User: What surface does this nanobody cover on its target, a DUF2505 domain-containing protein from Mycobacteriaceae?

Target: MARSFDMVAEYLGSVAQVHQAFCSKDYWLDRLAEGRADVSTLDSFAEDGQGGTDITTTQTMRAAGLPGVVTQFHLGDLSLVREEHWGPLTDGRAVGTVRSRVPGAPATITGSGVLTPTAGGARLEFSALVEVRIPLVGGKLEAMLGQQLRYLIELEQKFTTDWIAARW

Starting nanobody: QVQLQESGGGLVQPGGSLRLSCAASGFTESPDAEYWVRQAPEKGLEWVSTIFLGDGEKYYKDSVKGRFTVSRDNAKNTLYLQMNSLKPEDAAQYYCAAIILYLLIMMFYRGQGTQVTVSS

Modelled complex:
Amino acid sequence: MARSFDMVAEYLGSVAQVHQAFCSKDYWLDRLAEGRADVSTLDSFAEDGQGGTDITTTQTMRAAGLPGVVTQFHLGDLSLVREEHWGPLTDGRAVGTVRSRVPGAPATITGSGVLTPTAGGARLEFSALVEVRIPLVGGKLEAMLGQQLRYLIELEQKFTTDWIAARW
Amino acid sequence: QVQLQESGGGLVQPGGSLRLSCAASGFTESPDAEYWVRQAPEKGLEWVSTIFLGDGEKYYKDSVKGRFTVSRDNAKNTLYLQMNSLKPEDAAQYYCAAIILYLLIMMFYRGQGTQVTVSS
């Protein structure tokens, strides 16, 4: 049922600069403000006691006046909850994990990535598992969500590069 | 304002045929998929058929395969369900629905439904 996707983002900032952005509360507040959700919240932002950071965000799109097609999910407004962790900068590298879900929906995305140095900055190699638990059509929806994830990684890369440049 | 309006329901005899229509309006982006679901009085919602708008791929619940055909007229923004060889167990309120995938969020829209009754 789950479908795997591999993606790469390139940053002009160094690994240290990208890692510091991902571990900065202001970065997440600015990133949420750039989003297209009707409501965005930074639910938590906390150091993990080991040089890393745990981040939880919720972005909500209000329902467009009609109930969803799969009422067993009982969806009104749609909220995307993201739980993201970035580990410590170790030997010039950092590891991140993410879990995204829509509460009450039959879909989850989990991912992990490694941030490594390049000659021009930093590279994130990201691997994701997309699962849509709907019989017969779930695999097709997983593929479609995976393509959206690739697009969102590209947007994140541009945002992060710009955010770093404006501060350093 | 997104609107989906079903029509074409009615009373038919077993073995008969009906064609359901679903007119869509108010979408600012094309849906990624459109569905037919149904609800009988003593049952929950049951998926019937799906069409994906990008490539036209079609999916059917096993119990309706070979009897039902989903199709779409893109110029009219209208989804159809041709139902042949109708059985008493096909009697239900039929709803059309749309899914939009937007920034990893699945948005679901459903119409008011149209009643299909199968009786001798």

Expert: It covers a largely hydrophobic patch of helix, strand and loop. The binder's CDR3 lies against target residues including Leu78, Leu80, Leu145, Gln148 and Leu152, while CDR2 meets Val137, Lys140, Leu141 and Met144. Every structure and outcome here is computed, and none is measured. Numbering runs sequentially along each chain, without an antibody scheme.

User: How does D55W in CDR2 fare?

Expert: D55W is inferior to the starting design by the score. The binder's Asp55 forms a salt bridge with target Lys140, and with tryptophan there the complex cannot be modelled reliably. Lost charge or added bulk could be responsible. Asp55 stays.

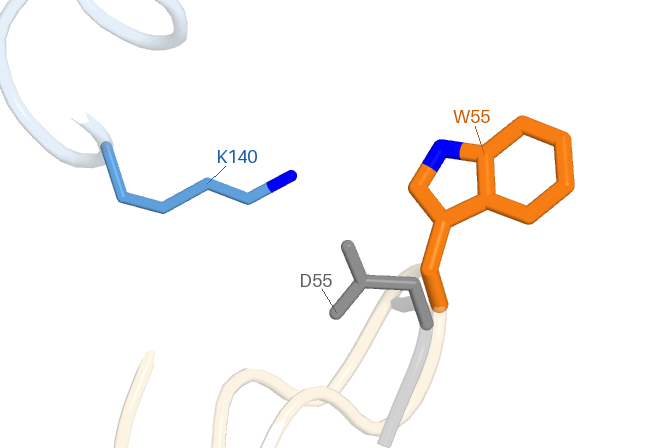
D55W beside target Lys140, with the old side chain gray, the new one orange and the target blue. Here and below, any dashes link polar atoms that lie close in one sampled model; only those that persist from model to model count as bonds in the text.

User: What about E29Y in CDR1?

Expert: E29Y is predicted to be advantageous, giving the best design so far. Neither side chain touches the target steadily, so the effect may be indirect. Elsewhere, the binder's Tyr59 gains contact with target Lys140, and its Ile99 and Leu101 with Leu141. Its Leu103 loses a backbone hydrogen bond to target Gln148, and its Tyr109 leaves Ala64.

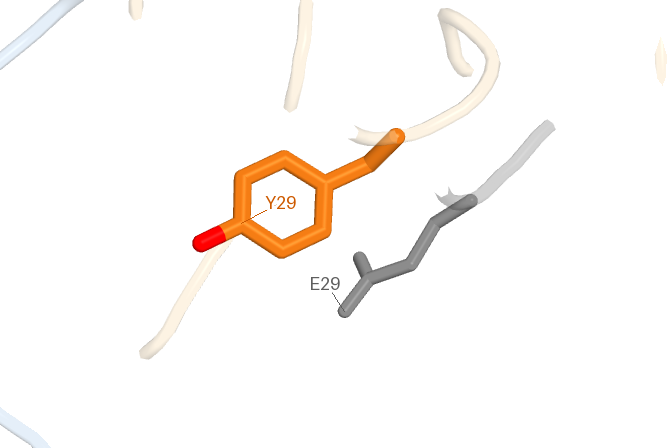
E29Y, with no target residue near enough to draw.

User: And I100V+L103Q in CDR3?

Expert: This pair is computed to be favorable and is carried forward with E29Y. Position 100 has no steady target contact before or after. The binder's Leu103 rests against target Arg36 and Met61, whereas Gln103 only grazes Arg36, Leu80, Gln148 and Leu152. A polar side chain may suit the neighborhood of Arg36, but neither mutation can be credited alone.

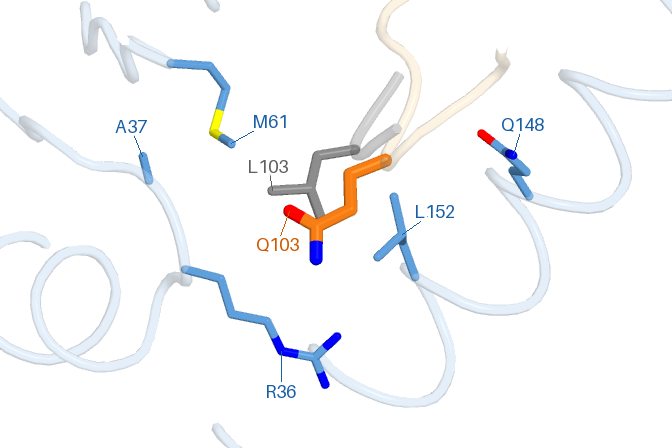
L103Q among target Arg36, Met61, Gln148 and Leu152.

User: What does Y35L do in CDR1?

Expert: Y35L is inferior by the score to the best design so far and is dropped. Neither residue holds a target contact, but the binder's Trp47 loses touch with target Val137. Tyr35 may help position its neighbors.

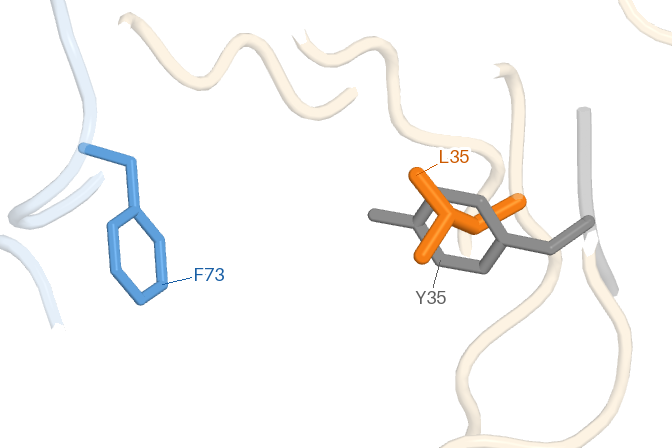
Y35L near target Phe73.

User: And A97I, at the base of CDR3?

Expert: The mutation is predicted to be damaging, so Ala97 stays. Neither side chain engages the target steadily, yet the binder's Ile99 and Met106 lose contact with target Leu141 and Leu145, respectively. The larger, branched residue perhaps displaces the loop.

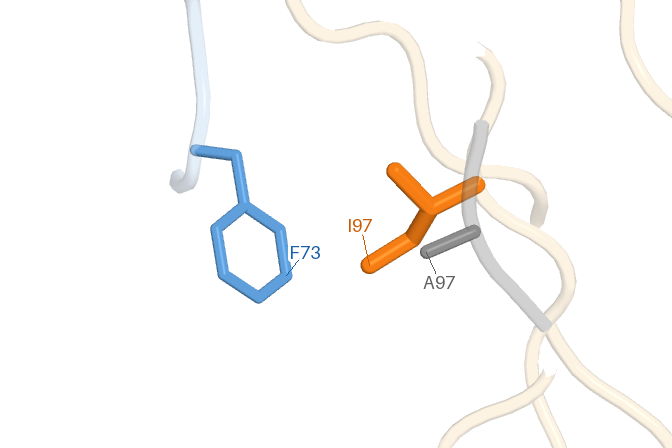
A97I near target Phe73.

User: How about F108M, further along CDR3?

Expert: F108M is predicted to be tolerated, with no gain, and is not kept. The binder's Phe108 lies against target Phe73, Pro106 and Ile134, of which methionine retains only Pro106. Meanwhile the binder's Met106 trades target Leu145 for Ala107. A long, flexible hydrophobic chain apparently can stand in for the ring.

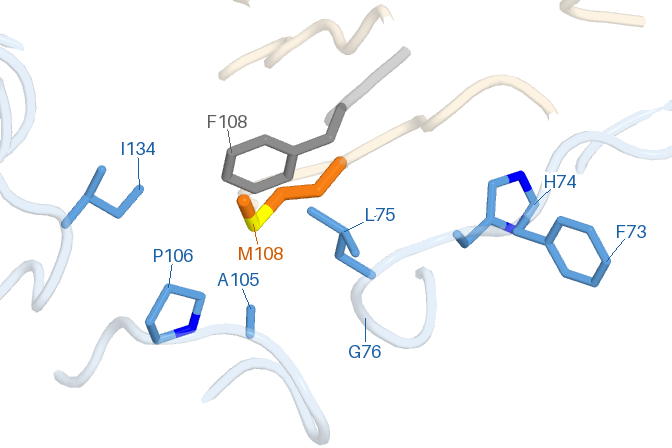
F108M among target Phe73, Pro106 and Ile134.

User: What happens with D55A+L104W, spanning CDR2 and CDR3?

Expert: This variant is computed to be strongly unfavorable and is discarded. Beforehand, the binder's Asp55 pairs with target Lys140, while its Leu104 nestles among Ile109, Gln148, Leu149 and Leu152, with a backbone hydrogen bond to Gln148. Afterward no dependable binding arrangement emerges. Tryptophan may overfill that pocket, though its effect cannot be separated from removing the charge.

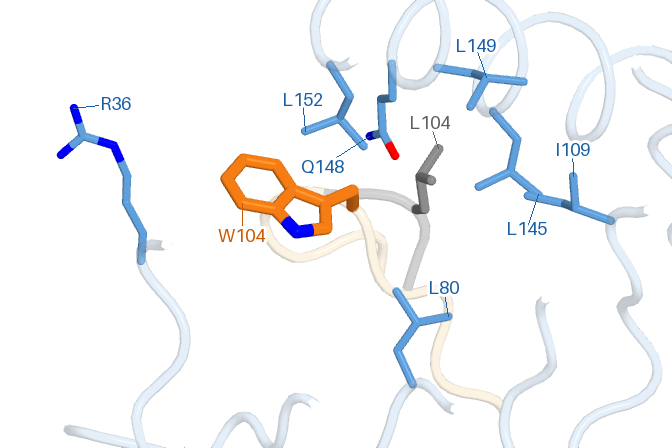
L104W among target Ile109, Gln148, Leu149 and Leu152.

User: And M106Y in CDR3?

Expert: By the score, M106Y is far inferior, and methionine stays. The binder's Met106 fits against target Val132, Leu141 and Leu145, while the tyrosine variant cannot be placed with confidence. A rigid ring with a polar hydroxyl probably fits this nonpolar recess poorly.

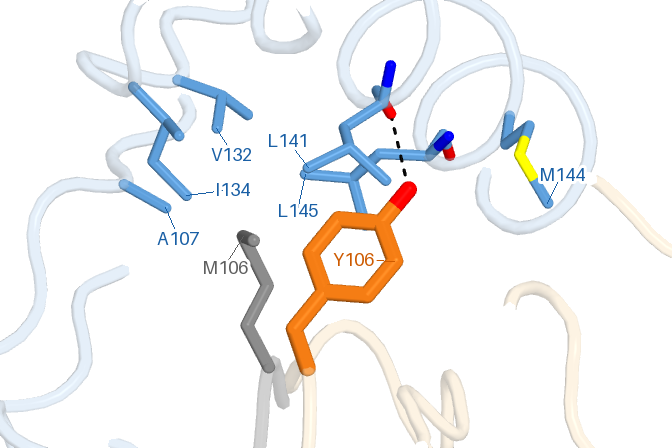
M106Y among target Val132, Ile134, Leu141 and Leu145.

User: What comes of Y59S+L104V, in CDR2 and CDR3?

Expert: Together they are predicted to be severely damaging, and neither is kept. The binder's Tyr59 leans on target Val137 and Lys140, whereas serine scarcely reaches Leu136 and Val137. Its Val104 keeps leucine's partners and the backbone hydrogen bond. The visible loss is thus at position 59, but the shorter valine may also fill its pocket less well.

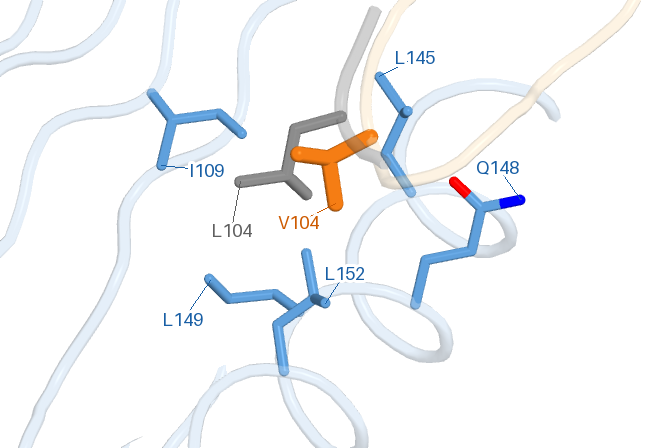
L104V among target Ile109, Leu145, Gln148, Leu149 and Leu152.

User: What about F52E in CDR2?

Expert: F52E is computed to be highly unfavorable, so Phe52 remains. Its ring covers target Val137, Lys140, Leu141 and Met144, and with glutamate the model finds no convincing complex. Burying a charge on this mostly hydrophobic surface likely costs more than the nearby lysine could repay.

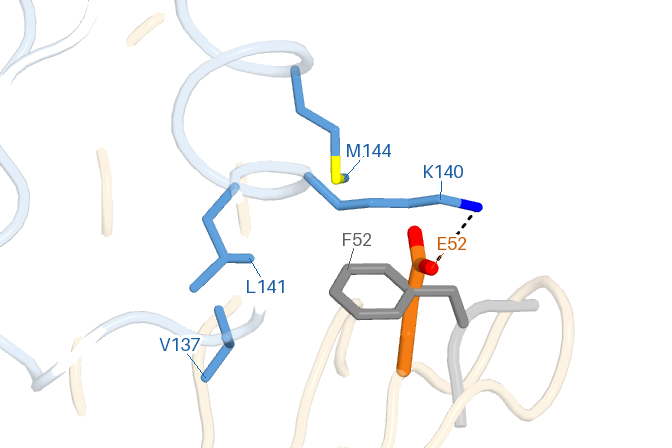
F52E facing target Val137, Lys140, Leu141 and Met144.

User: And T50I, also in CDR2?

Expert: T50I is about level by the score and is not adopted. The binder's Thr50 sits against target Val137, which isoleucine only brushes. Elsewhere, the binder's Gln1 reaches target Pro67, and its Phe108 exchanges Pro106 for Thr71.

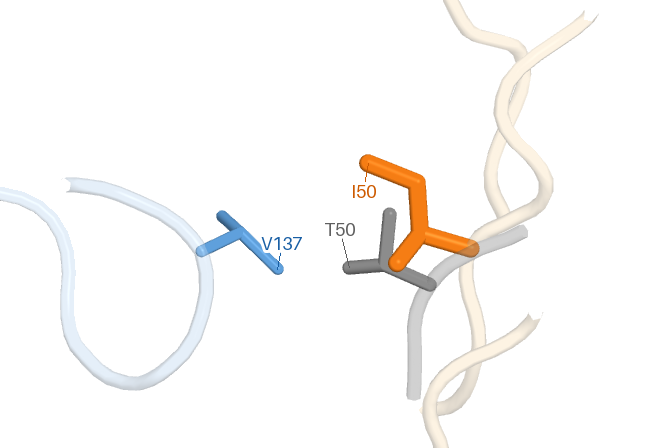
T50I beside target Val137.

User: How does E57Q fare in the same loop?

Expert: It is predicted to be tolerated, leaving the best design so far unchanged. The salt bridge from the binder's Glu57 to target Lys140 becomes a hydrogen bond. A neutral polar partner seems sufficient, perhaps because the binder's Asp55 still supplies a charge.

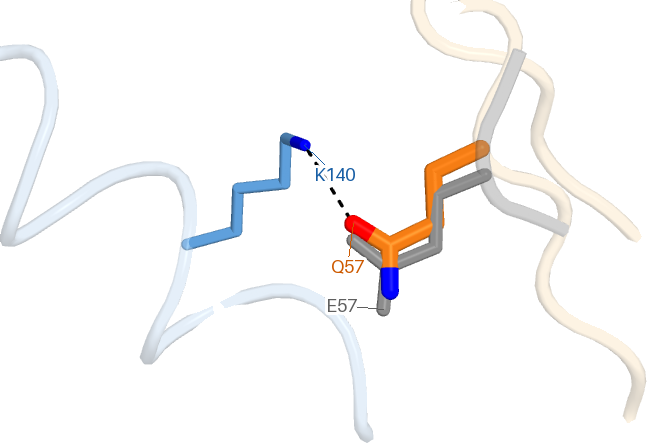
E57Q beside target Lys140.

User: What does F52I+Y59W do to CDR2?

Expert: The variant is far inferior by the score and is set aside. The binder's Phe52 and Tyr59 both contact target Val137 and Lys140, with Phe52 extending to Leu141 and Met144. Once both are replaced, the binder's placement is uncertain. The new residues are hydrophobic too, so shape probably matters, though either mutation could be responsible.

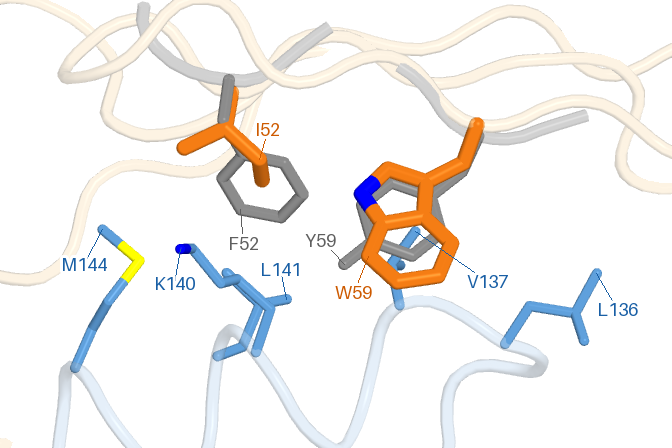
F52I+Y59W near target Leu136, Val137, Lys140, Leu141 and Met144.

User: And T50E+Y102F, in CDR2 and CDR3?

Expert: This combination is computed to be unfavorable and is dropped. Binder position 50 still touches target Val137, and position 102 still touches Met61, so the contacts do not explain the result. A charge beside valine could be costly, as could losing the tyrosine hydroxyl.

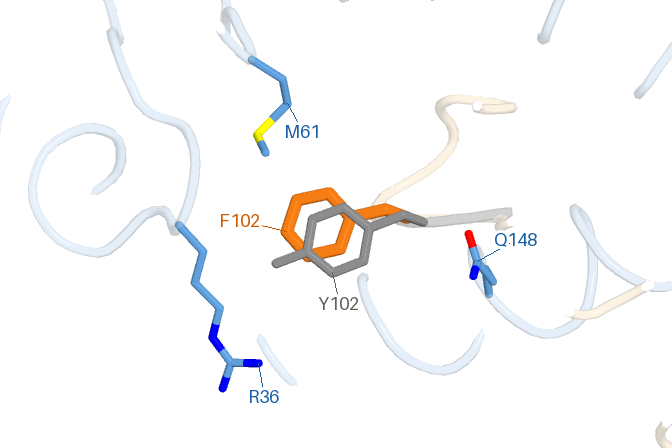
Y102F near target Arg36, Met61 and Gln148.

User: What about F108V in CDR3?

Expert: F108V is predicted to be very damaging, and phenylalanine stays. The ring's packing against target Phe73, Pro106 and Ile134 gives way to glancing contact with Val70 and Pro106. The binder's Trp47 and Met106 also lose target Val137 and Leu145, respectively. Unlike methionine, valine is probably too short to reach across this site.

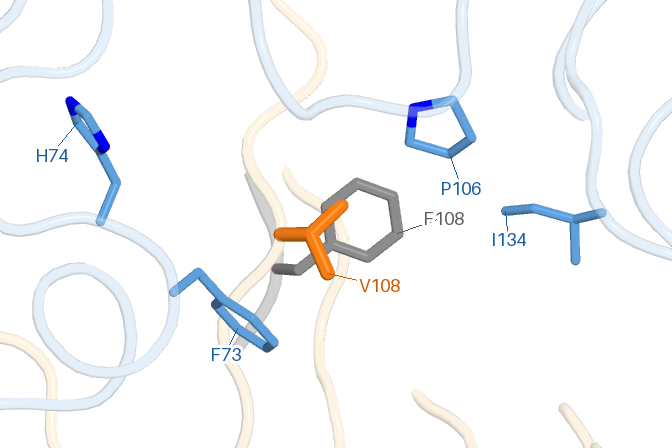
F108V among target Phe73, Pro106 and Ile134.

User: How does T50V in CDR2 compare?

Expert: T50V is superior by the score and joins the best design so far. Valine keeps threonine's contact with target Val137. Nearby, the binder's Leu45 gains target Gln72, its Tyr59 gains Leu136, and its Trp47 trades Val137 for Pro135; its Met106 loses Leu145. Replacing a hydroxyl with a methyl plausibly suits this nonpolar spot, while isoleucine's extra bulk may cancel that benefit.

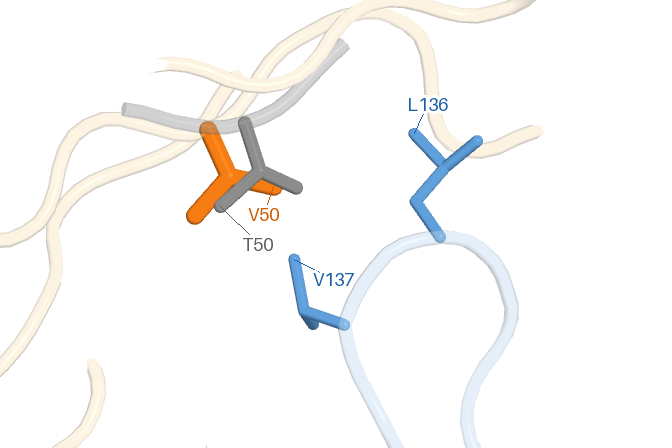
T50V beside target Leu136 and Val137.

User: And I105V+F108M in CDR3?

Expert: The pair is computed to be unfavorable and is not kept. The binder's Val105 retains isoleucine's contacts with target Leu78, Leu80 and Val102. Its Met108 keeps Pro106 and Ile134 but loses Phe73, and its Tyr59 leaves Leu136. Since F108M alone is tolerated before T50V, the shorter residue at 105 or the combination may be responsible.

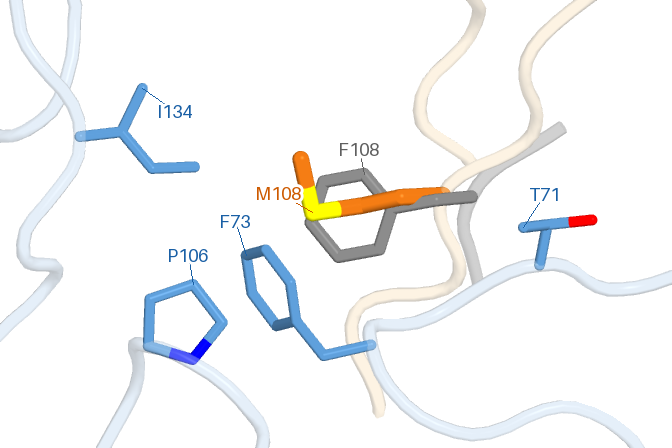
F108M among target Thr71, Phe73, Pro106 and Ile134.

User: Which design is best overall?

Expert: The variant carrying E29Y+T50V+I100V+L103Q is far superior to the start by the score, and its interface is confidently predicted.

Final nanobody: QVQLQESGGGLVQPGGSLRLSCAASGFTYSPDAEYWVRQAPEKGLEWVSVIFLGDGEKYYKDSVKGRFTVSRDNAKNTLYLQMNSLKPEDAAQYYCAAIVLYQLIMMFYRGQGTQVTVSS

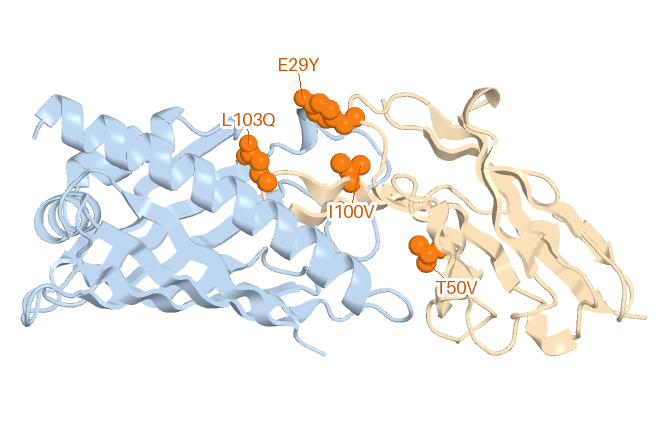
The final complex, with the target pale blue, the binder pale orange and the side chains that differ from the start as orange spheres.

User: What does this target want from a binder?

Expert: The predictions favor closely fitted hydrophobic side chains with a polar edge. In CDR3, that means leucines at 101 and 104, whose backbones hydrogen-bond to target Gln148, plus Ile105, a flexible Met106, and phenylalanine or perhaps methionine at 108. In CDR2, they favor a small nonpolar Val50 and aromatic Phe52 and Tyr59 around target Val137, with Asp55 and an acid or amide at 57 facing target Lys140. The binder's Tyr29 and its Val100 and Gln103 pair are also favored, despite little direct contact.

They argue against a negative charge at binder position 52, tryptophan at 55, tyrosine at 106 and a short side chain at 108. Resizing Leu104 looks risky, though it is changed only alongside other mutations. The binder's Tyr35 and Ala97 are best retained, even though neither steadily touches the target.